# Point Mutations in a Helical Minibinder for the Hat/HatR Protein

The target is the high-affinity carbon uptake protein Hat/HatR from Oscillatoriophycideae, a group of cyanobacteria; the sequence shown may be a single domain of it. The binder is a minibinder of 67 residues.

Target sequence: MTQIKSSYQYQVGGSLNGDAPSYVTRKADLEFYKALKGGNFCYVLNSRQMGKSSLRVRTMQKLQAEGIVCVFIDLTGIGTQDATPEKWYAGIFYTLVSGCQLTSKIQWRTWWREHLELLTPIQRLSLFIEEILLVEIKQKIVIFVDEIDRVLSQKFSLDDFFGLIRYCHDQRDTYADYERLTFALLGVATPSDLIQDKTQTPFNIGQAIQLQGF

Starting binder sequence: NMTKPFKSLLKFFYDRIEAIEKEIATIKAGDPGSKENQRRIAHLKRRIGRLNEYIGIVYEKIAKAAQ

The two are predicted to dock like this:
Amino acid sequence: MTQIKSSYQYQVGGSLNGDAPSYVTRKADLEFYKALKGGNFCYVLNSRQMGKSSLRVRTMQKLQAEGIVCVFIDLTGIGTQDATPEKWYAGIFYTLVSGCQLTSKIQWRTWWREHLELLTPIQRLSLFIEEILLVEIKQKIVIFVDEIDRVLSQKFSLDDFFGLIRYCHDQRDTYADYERLTFALLGVATPSDLIQDKTQTPFNIGQAIQLQGF
Amino acid sequence: NMTKPFKSLLKFFYDRIEAIEKEIATIKAGDPGSKENQRRIAHLKRRIGRLNEYIGIVYEKIAKAAQ
């Protein structure tokens, strides 16, 4: 297994569509890209436009072309309204393992469910990030969490998930490796709609990207 | 067997600690006096501390299960 296939994909992923983007679209694209490349946590909320998905795709392609590892977590695909917390977080975990191409390095089913059942799902995700993800991947990592407003349809609180995102940012004060890990949150909601415990919010750190009223 | 998942979990934690200790030893063999390397070692020791904390939790659960 070599890195050659990844380099080739960078070259293909650099093309833009045939239409010139509007001045307003290019501004948001540049802001989002520059923020994520610089390691700033970002959130794109209050948008119902199809431009949100296009913004993510274009930005991911640019970052990937520069050797940044990008993972896309689509919360509409993680679980149904009836998903238990265990199943929901297992979906997040598998998406991270697969999106970071770590399936050959970890027996993910065994690691998650049979060997670590003594830890809560959030403790298992935190341990995975610190002892596997940031150890095995030395490039910058950007995790896009899309459809974040889907948390409103879950029957259990997802404050712990947002708290983990906040924790990853706060760890930069003591663990330099966390500077390589950046989150981008996208969806249609206000931060107060998403978080019950305001002390755990990731929405008061980082940079908001405005799509509204272009 | 009640202790089998605990054994696998402890092996993971101890293997990680061993790998981190080897990394510390490599840094010390190079230039242990540099401030950058001292910060790297401090970070690695904090990770060991957290892994030891989880090991403690597992042993507490083993002790309770034996009651």

## The site and the starting interface

The structures and the verdicts on binding below were all computed; none was measured at the bench.

The starting binder was modelled with two helices against a target surface of mixed character. One part is greasy: Trp111, Leu118, Leu119, Leu127 and Ile132 of the target. Another is acidic, with Glu130 and Glu131 side by side. His115 lies near the greasy part, and Tyr175 sits in a loop at another edge of the site.

The binder's first helix placed Phe12 against Trp111, Leu127 and Ile132, and Phe13 against Leu127. Its Arg16 formed a salt bridge with Glu131. From the second helix, Arg47 also paired with Glu131, Arg50 paired with Glu130, and Tyr54 packed on Leu119 and Leu127. His43 and Arg46 both lay against Tyr175.

Each candidate below carried one mutation and was compared with the parent, the best design up to that point.

## Candidate 1: R47E

Judged against the parent, R47E was predicted to confer greatly diminished binding to the target. Arg47, on the binder's second helix, had formed a salt bridge with the target's Glu131. With glutamate there, the model no longer gave a trustworthy interface, so there were no new contacts to compare. The likely reason is charge: an acid replaced a base opposite an acidic residue. The parent was kept.

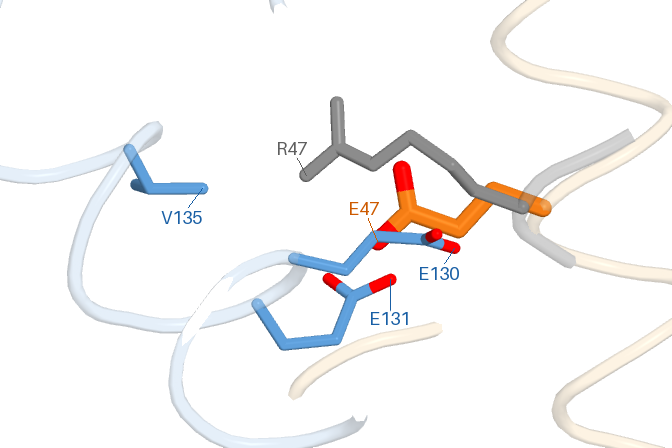
Close-up of R47E laid onto the parent's pose, with the old side chain in gray, the new one in orange, and target residues Glu130, Glu131 and Val135 in blue. These views use one predicted model apiece and draw its polar contacts as dashes; the discussion ignores those that don't recur across predictions.

## Candidate 2: R47K

Once the R47K variant was adopted, the binder was predicted to bind the target far more loosely. Lysine keeps the positive charge that arginine had offered Glu131, yet again no reliable interface was modelled. Charge alone was therefore not enough at this position. Arginine's larger, flatter charged group may be what suits the site, though without a dependable pose that remains an inference. The parent was unchanged.

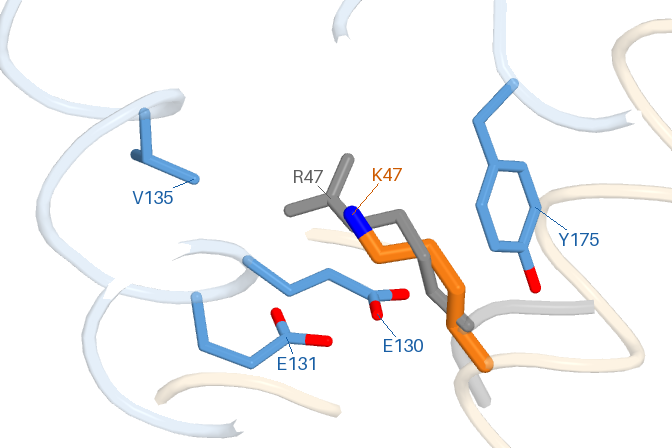
Close-up of R47K, with target residues Glu130, Glu131, Val135 and Tyr175.

## Candidate 3: R46F

Carrying R46F, the complex with the target was predicted to be about as stable as the parent. Arg46, also on the second helix, had packed on Tyr175 while its side chain hydrogen-bonded to the backbone of Thr174. Phe46 gave up that hydrogen bond but still packed on Tyr175. Elsewhere, the binder's Leu9 moved from His115 to Leu119, Phe12 lost Ile132, Arg16 packed on Glu131, and Tyr54 gained a hydrogen bond to the backbone of Gln123. An aromatic ring against the target's tyrosine may have made up for the lost polar contact. The mutation was not carried forward.

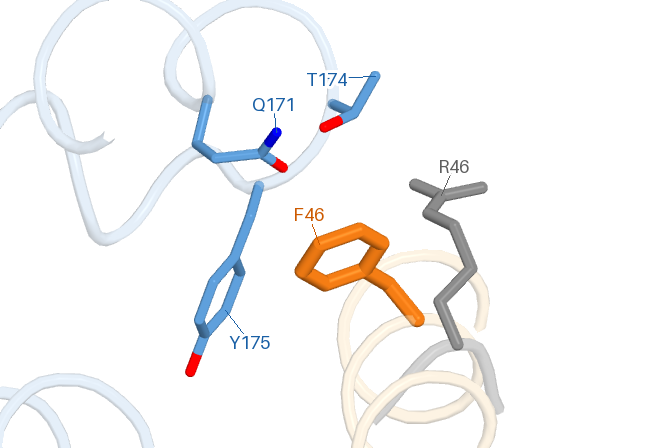
Close-up of R46F, with target residues Gln171, Thr174 and Tyr175.

## Candidate 4: I57M

Computed for I57M against the parent, the predicted outcome was strongly positive for binding. Ile57, on the second helix, had made no steady contact with the target. Met57 packed on Leu118, adding to the greasy part of the interface. Methionine's side chain is longer and unbranched, so it could plausibly reach a leucine that isoleucine did not. I57M was carried forward, and the design containing it became the new parent.

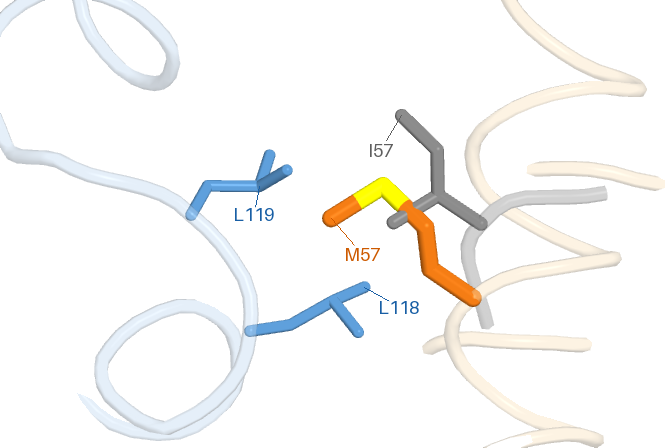
Close-up of I57M, with target residues Leu118 and Leu119.

## Candidate 5: H43F

Checked in silico, H43F looked like a downgrade in predicted binding. His43, on the second helix, had packed on the target's Tyr175. Phe43 kept that contact and added one with Asp177, so the contacts do not explain the loss. More touching did not mean a better predicted binder here. The parent, with Met57, was retained.

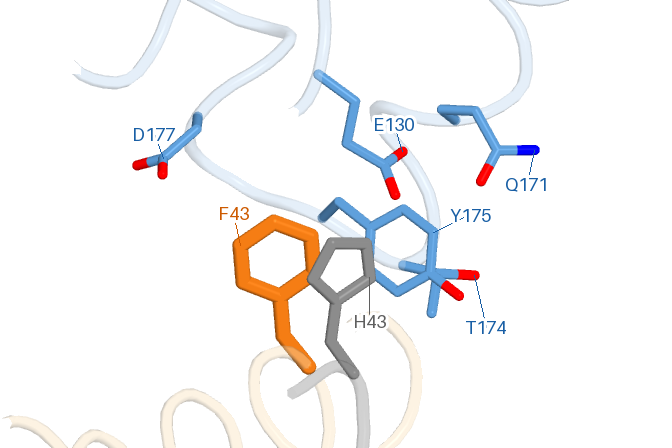
Close-up of H43F, with target residues Glu130, Gln171, Thr174, Tyr175 and Asp177.

## Candidate 6: F12I

F12I appeared severely detrimental to predicted binding. Phe12, on the first helix, had packed on Trp111, Leu127 and Ile132, at the heart of the greasy surface. With isoleucine in its place, no dependable interface was modelled. Isoleucine is also hydrophobic, but it is smaller and has no aromatic ring, so it probably could not fill the same space among those three residues. The parent stood.

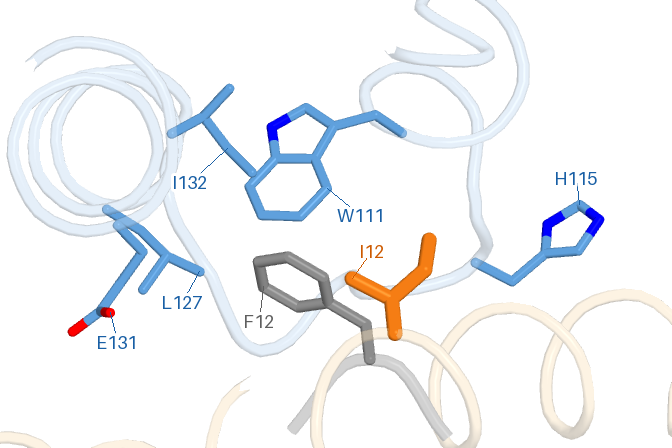
Close-up of F12I, with target residues Trp111, His115, Leu127, Glu131 and Ile132.

## Candidate 7: P5A

Judged against the parent, P5A was predicted to confer essentially no change in binding to the target. Pro5 lies in the loop before the first helix and had made no steady contact. Ala5 packed on the target's Glu114. A single methyl group beside a charged residue probably offers little, which would fit the flat result. The mutation was not adopted.

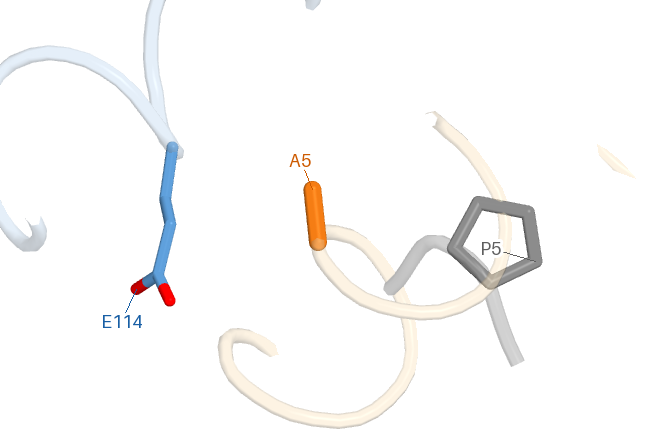
Close-up of P5A, with the old binder laid onto the new pose and target residue Glu114.

## Candidate 8: F13Y

Once the F13Y variant was adopted, the binder was predicted to bind the target more tightly. In the parent, Phe13 on the first helix packed on Leu118. Tyr13 kept that packing and added a hydrogen bond to His115. Tyrosine is in effect phenylalanine with a hydroxyl group, so the gain plausibly came from adding a polar contact without giving up the ring. F13Y was carried forward, and the new parent held both Met57 and Tyr13.

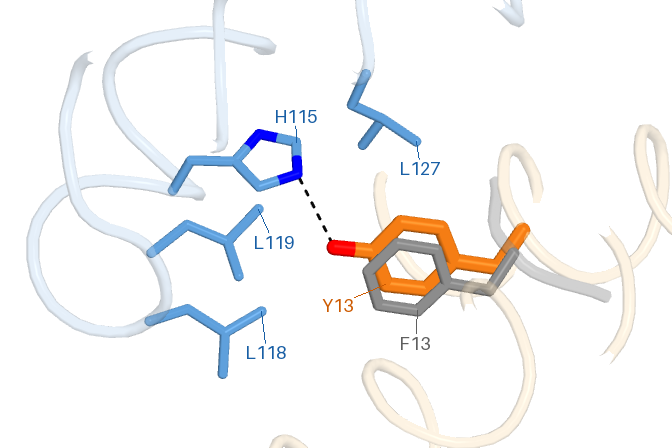
Close-up of F13Y, with target residues His115, Leu118, Leu119 and Leu127.

## Candidate 9: Y13I

Carrying Y13I, the complex with the target was predicted to be far less stable than the parent. Tyr13's hydrogen bond to His115 and its packing on Leu118 both disappeared, and Ile13 made no steady contact of its own. Around it, Leu9 lost its backbone hydrogen bond to Glu114 and its packing there, and Arg16 lost Val135. New contacts from Leu9 to Leu118, Phe12 to Leu127 and Arg50 to Tyr167 did not compensate. Isoleucine has neither the ring nor the hydroxyl, which probably accounts for much of the loss. The parent was kept.

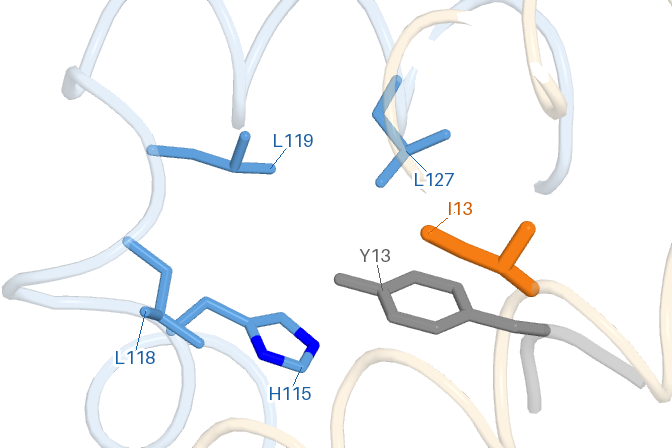
Close-up of Y13I, with target residues His115, Leu118, Leu119 and Leu127.

## Candidate 10: R16E

Computed for R16E against the parent, the predicted outcome was strongly negative for binding. Arg16, on the first helix, had formed a salt bridge with Glu131, hydrogen-bonded to that residue's backbone, and packed on Glu131 and Val135. With glutamate, no credible interface was modelled. Placing an acid where a base had faced Glu131 most likely turned attraction into repulsion. The parent remained.

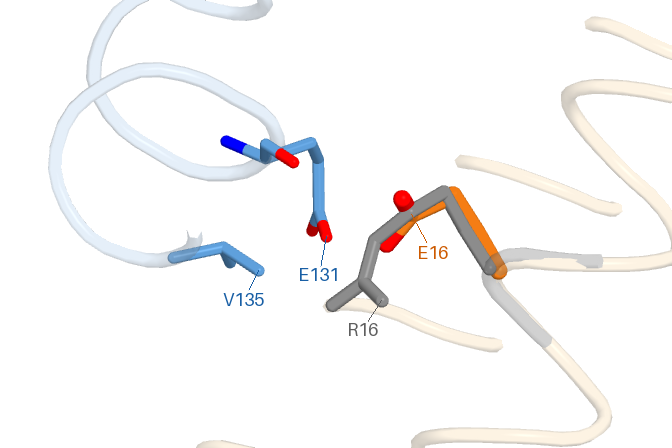
Close-up of R16E laid onto the parent's pose, with target residues Glu131 and Val135.

## Candidate 11: M57Q

Checked in silico, M57Q looked like a wash for predicted binding. Gln57 packed on Leu118, just as Met57 had. Glutamine is polar, but like methionine it is long and unbranched. That suggests reach matters more than greasiness at this position. With no clear gain, Met57 stayed in the parent.

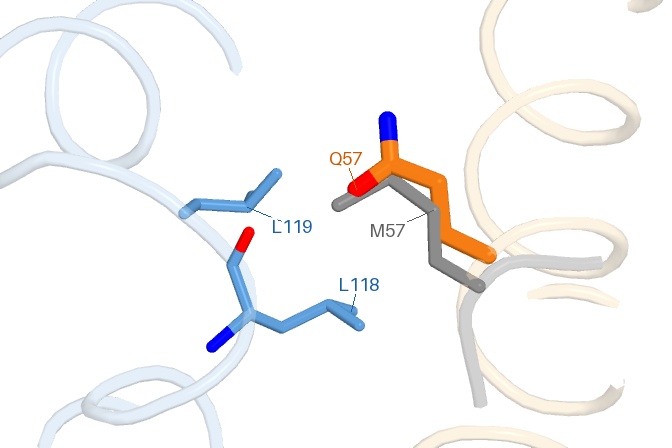
Close-up of M57Q, with target residues Leu118 and Leu119.

## Candidate 12: S8A

S8A appeared inconsequential for predicted binding. Ser8, near the start of the first helix, had hydrogen-bonded to Glu114; Ala8 made only slight contact with that residue. Leu9's backbone hydrogen bond to Glu114 was lost too, while Arg46 gained a hydrogen bond to Thr174. The new bond may have offset the lost ones, or those at Glu114 may have counted for little. The parent kept Ser8.

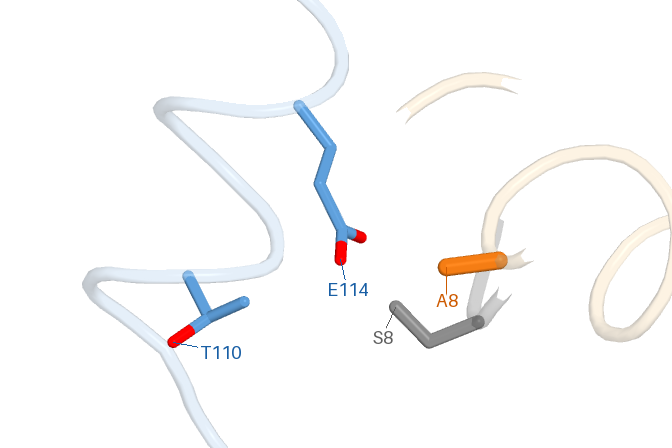
Close-up of S8A, with target residues Thr110 and Glu114.

## Candidate 13: R40Q

Judged against the parent, R40Q was predicted to confer about the same binding to the target. Arg40, on the second helix, had no steady contact with the target, and neither did Gln40. Removing a charge that was not engaged with the target would be expected to change little. The parent was unchanged.

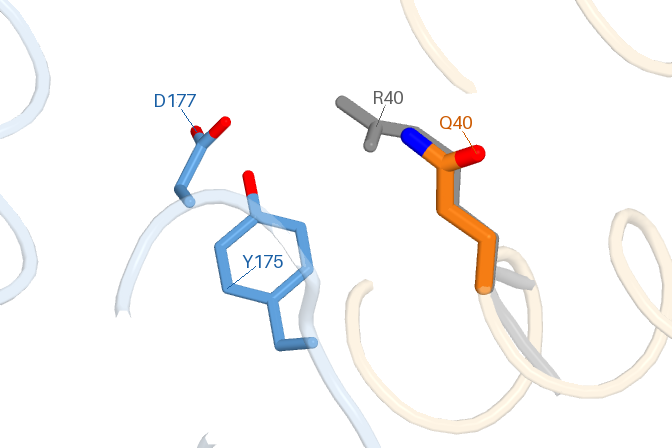
Close-up of R40Q, with target residues Tyr175 and Asp177.

## Candidate 14: Y13W

Once the Y13W variant was adopted, the binder was predicted to bind the target far more loosely. Trp13 packed on both His115 and Leu118, but the hydrogen bond to His115 was gone. Phe6 gained packing on Leu118, while Leu9 lost its backbone hydrogen bond to Glu114, Arg50 its packing on Leu127, and Lys61 its hydrogen bond to the backbone of Glu117. Tryptophan is aromatic but bulkier, and its size may have disturbed the neighboring contacts. Tyr13 was retained.

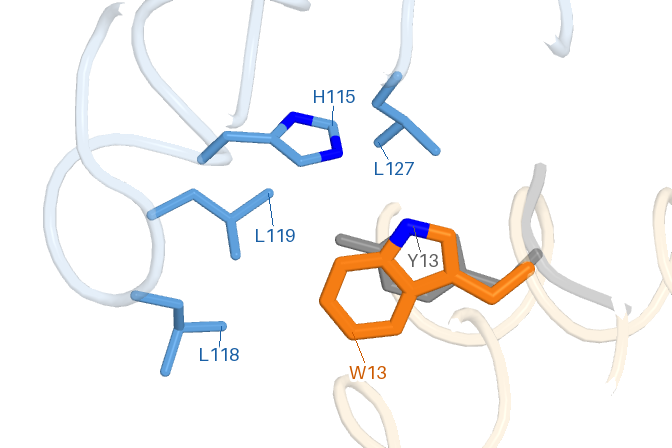
Close-up of Y13W, with target residues His115, Leu118, Leu119 and Leu127.

## Candidate 15: K61I

Carrying K61I, the complex with the target was predicted to be about as stable as the parent. Lys61, toward the end of the second helix, had packed on Glu117 and Leu118, and its side chain had hydrogen-bonded to the backbone of Glu117. Ile61 only grazed those two residues, though Arg47 gained packing on Tyr175. The original lysine contacts were probably peripheral. The mutation was not carried forward.

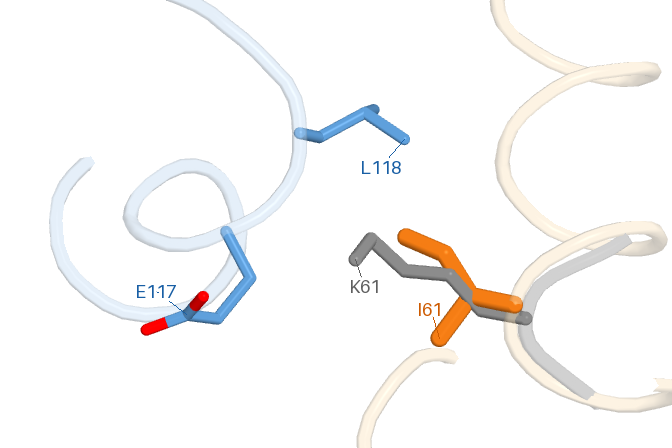
Close-up of K61I, with target residues Glu117 and Leu118.

## Candidate 16: R40A

Computed for R40A against the parent, the predicted outcome was flat for binding. Neither Arg40 nor Ala40 made steady contact with the target. Even cutting the side chain back to a methyl group cost nothing noticeable, as expected for a position outside the interface. The parent stood.

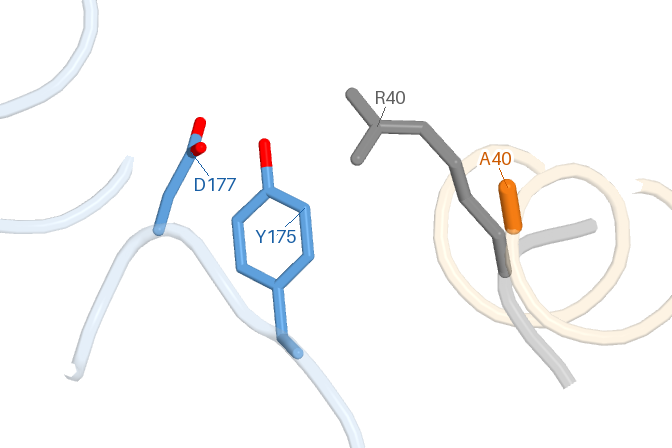
Close-up of R40A, with target residues Tyr175 and Asp177.

## Candidate 17: Y13T

Checked in silico, Y13T looked like a severe downgrade in predicted binding. Thr13 lost both the hydrogen bond to His115 and the packing on Leu118, and made no steady contact. Phe12 also lost Trp111, Arg50 lost Leu127, and Lys61 lost its hydrogen bond to the backbone of Glu117. Threonine does carry a hydroxyl, but it is small and has no ring, so it probably could not reach what tyrosine had reached. The parent was kept.

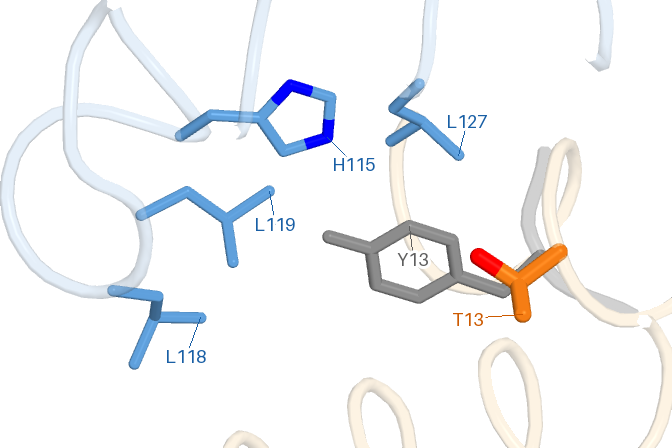
Close-up of Y13T, with target residues His115, Leu118, Leu119 and Leu127.

## The best design

The best design was the parent established by F13Y. It differs from the starting binder by two mutations, I57M and F13Y, and its predicted binding was far better than the start's.

Best binder sequence: NMTKPFKSLLKFYYDRIEAIEKEIATIKAGDPGSKENQRRIAHLKRRIGRLNEYIGMVYEKIAKAAQ

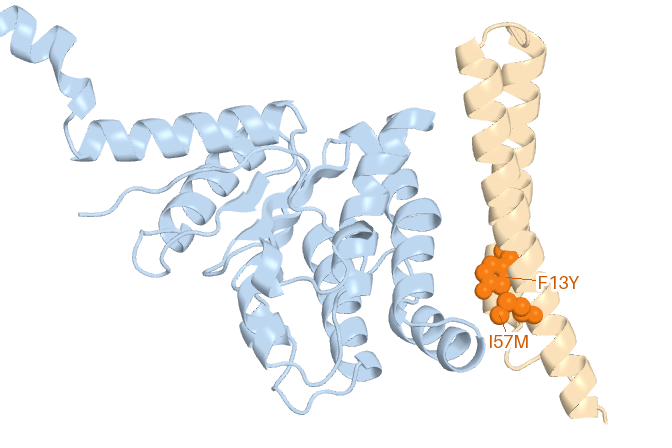
The whole complex, with the target in pale blue, the binder in pale orange, and the side chains that differ from the start as orange spheres.

## What this target wants from a binder

The predictions favor a binder that meets both the greasy and the acidic parts of this surface. At position 12, they favor phenylalanine among Trp111, Leu127 and Ile132; isoleucine was the only alternative tried. At position 13, they favor tyrosine, which combines packing on Leu118 with a hydrogen bond to His115. Phenylalanine was workable but weaker, and isoleucine, threonine and tryptophan all fared far worse.

Position 57 appears to want a long, unbranched side chain that reaches Leu118. Methionine and glutamine were predicted to perform alike, so greasiness seems not to be essential there.

Facing Glu131, arginine is favored at positions 16 and 47. Glutamate should be avoided at both, and at position 47 even lysine was a poor substitute. Arg50, which pairs with Glu130, looks like part of the same pattern but was never varied. At position 43, histidine was favored over phenylalanine, for reasons the contacts leave open.

Positions 5, 8, 40, 46 and 61 tolerated the changes tried, which makes them reasonable places to adjust other properties. Two broader cautions follow. A new contact does not guarantee better predicted binding, as H43F showed, and keeping one feature of a key side chain, whether its charge, ring or hydroxyl, may not preserve its role.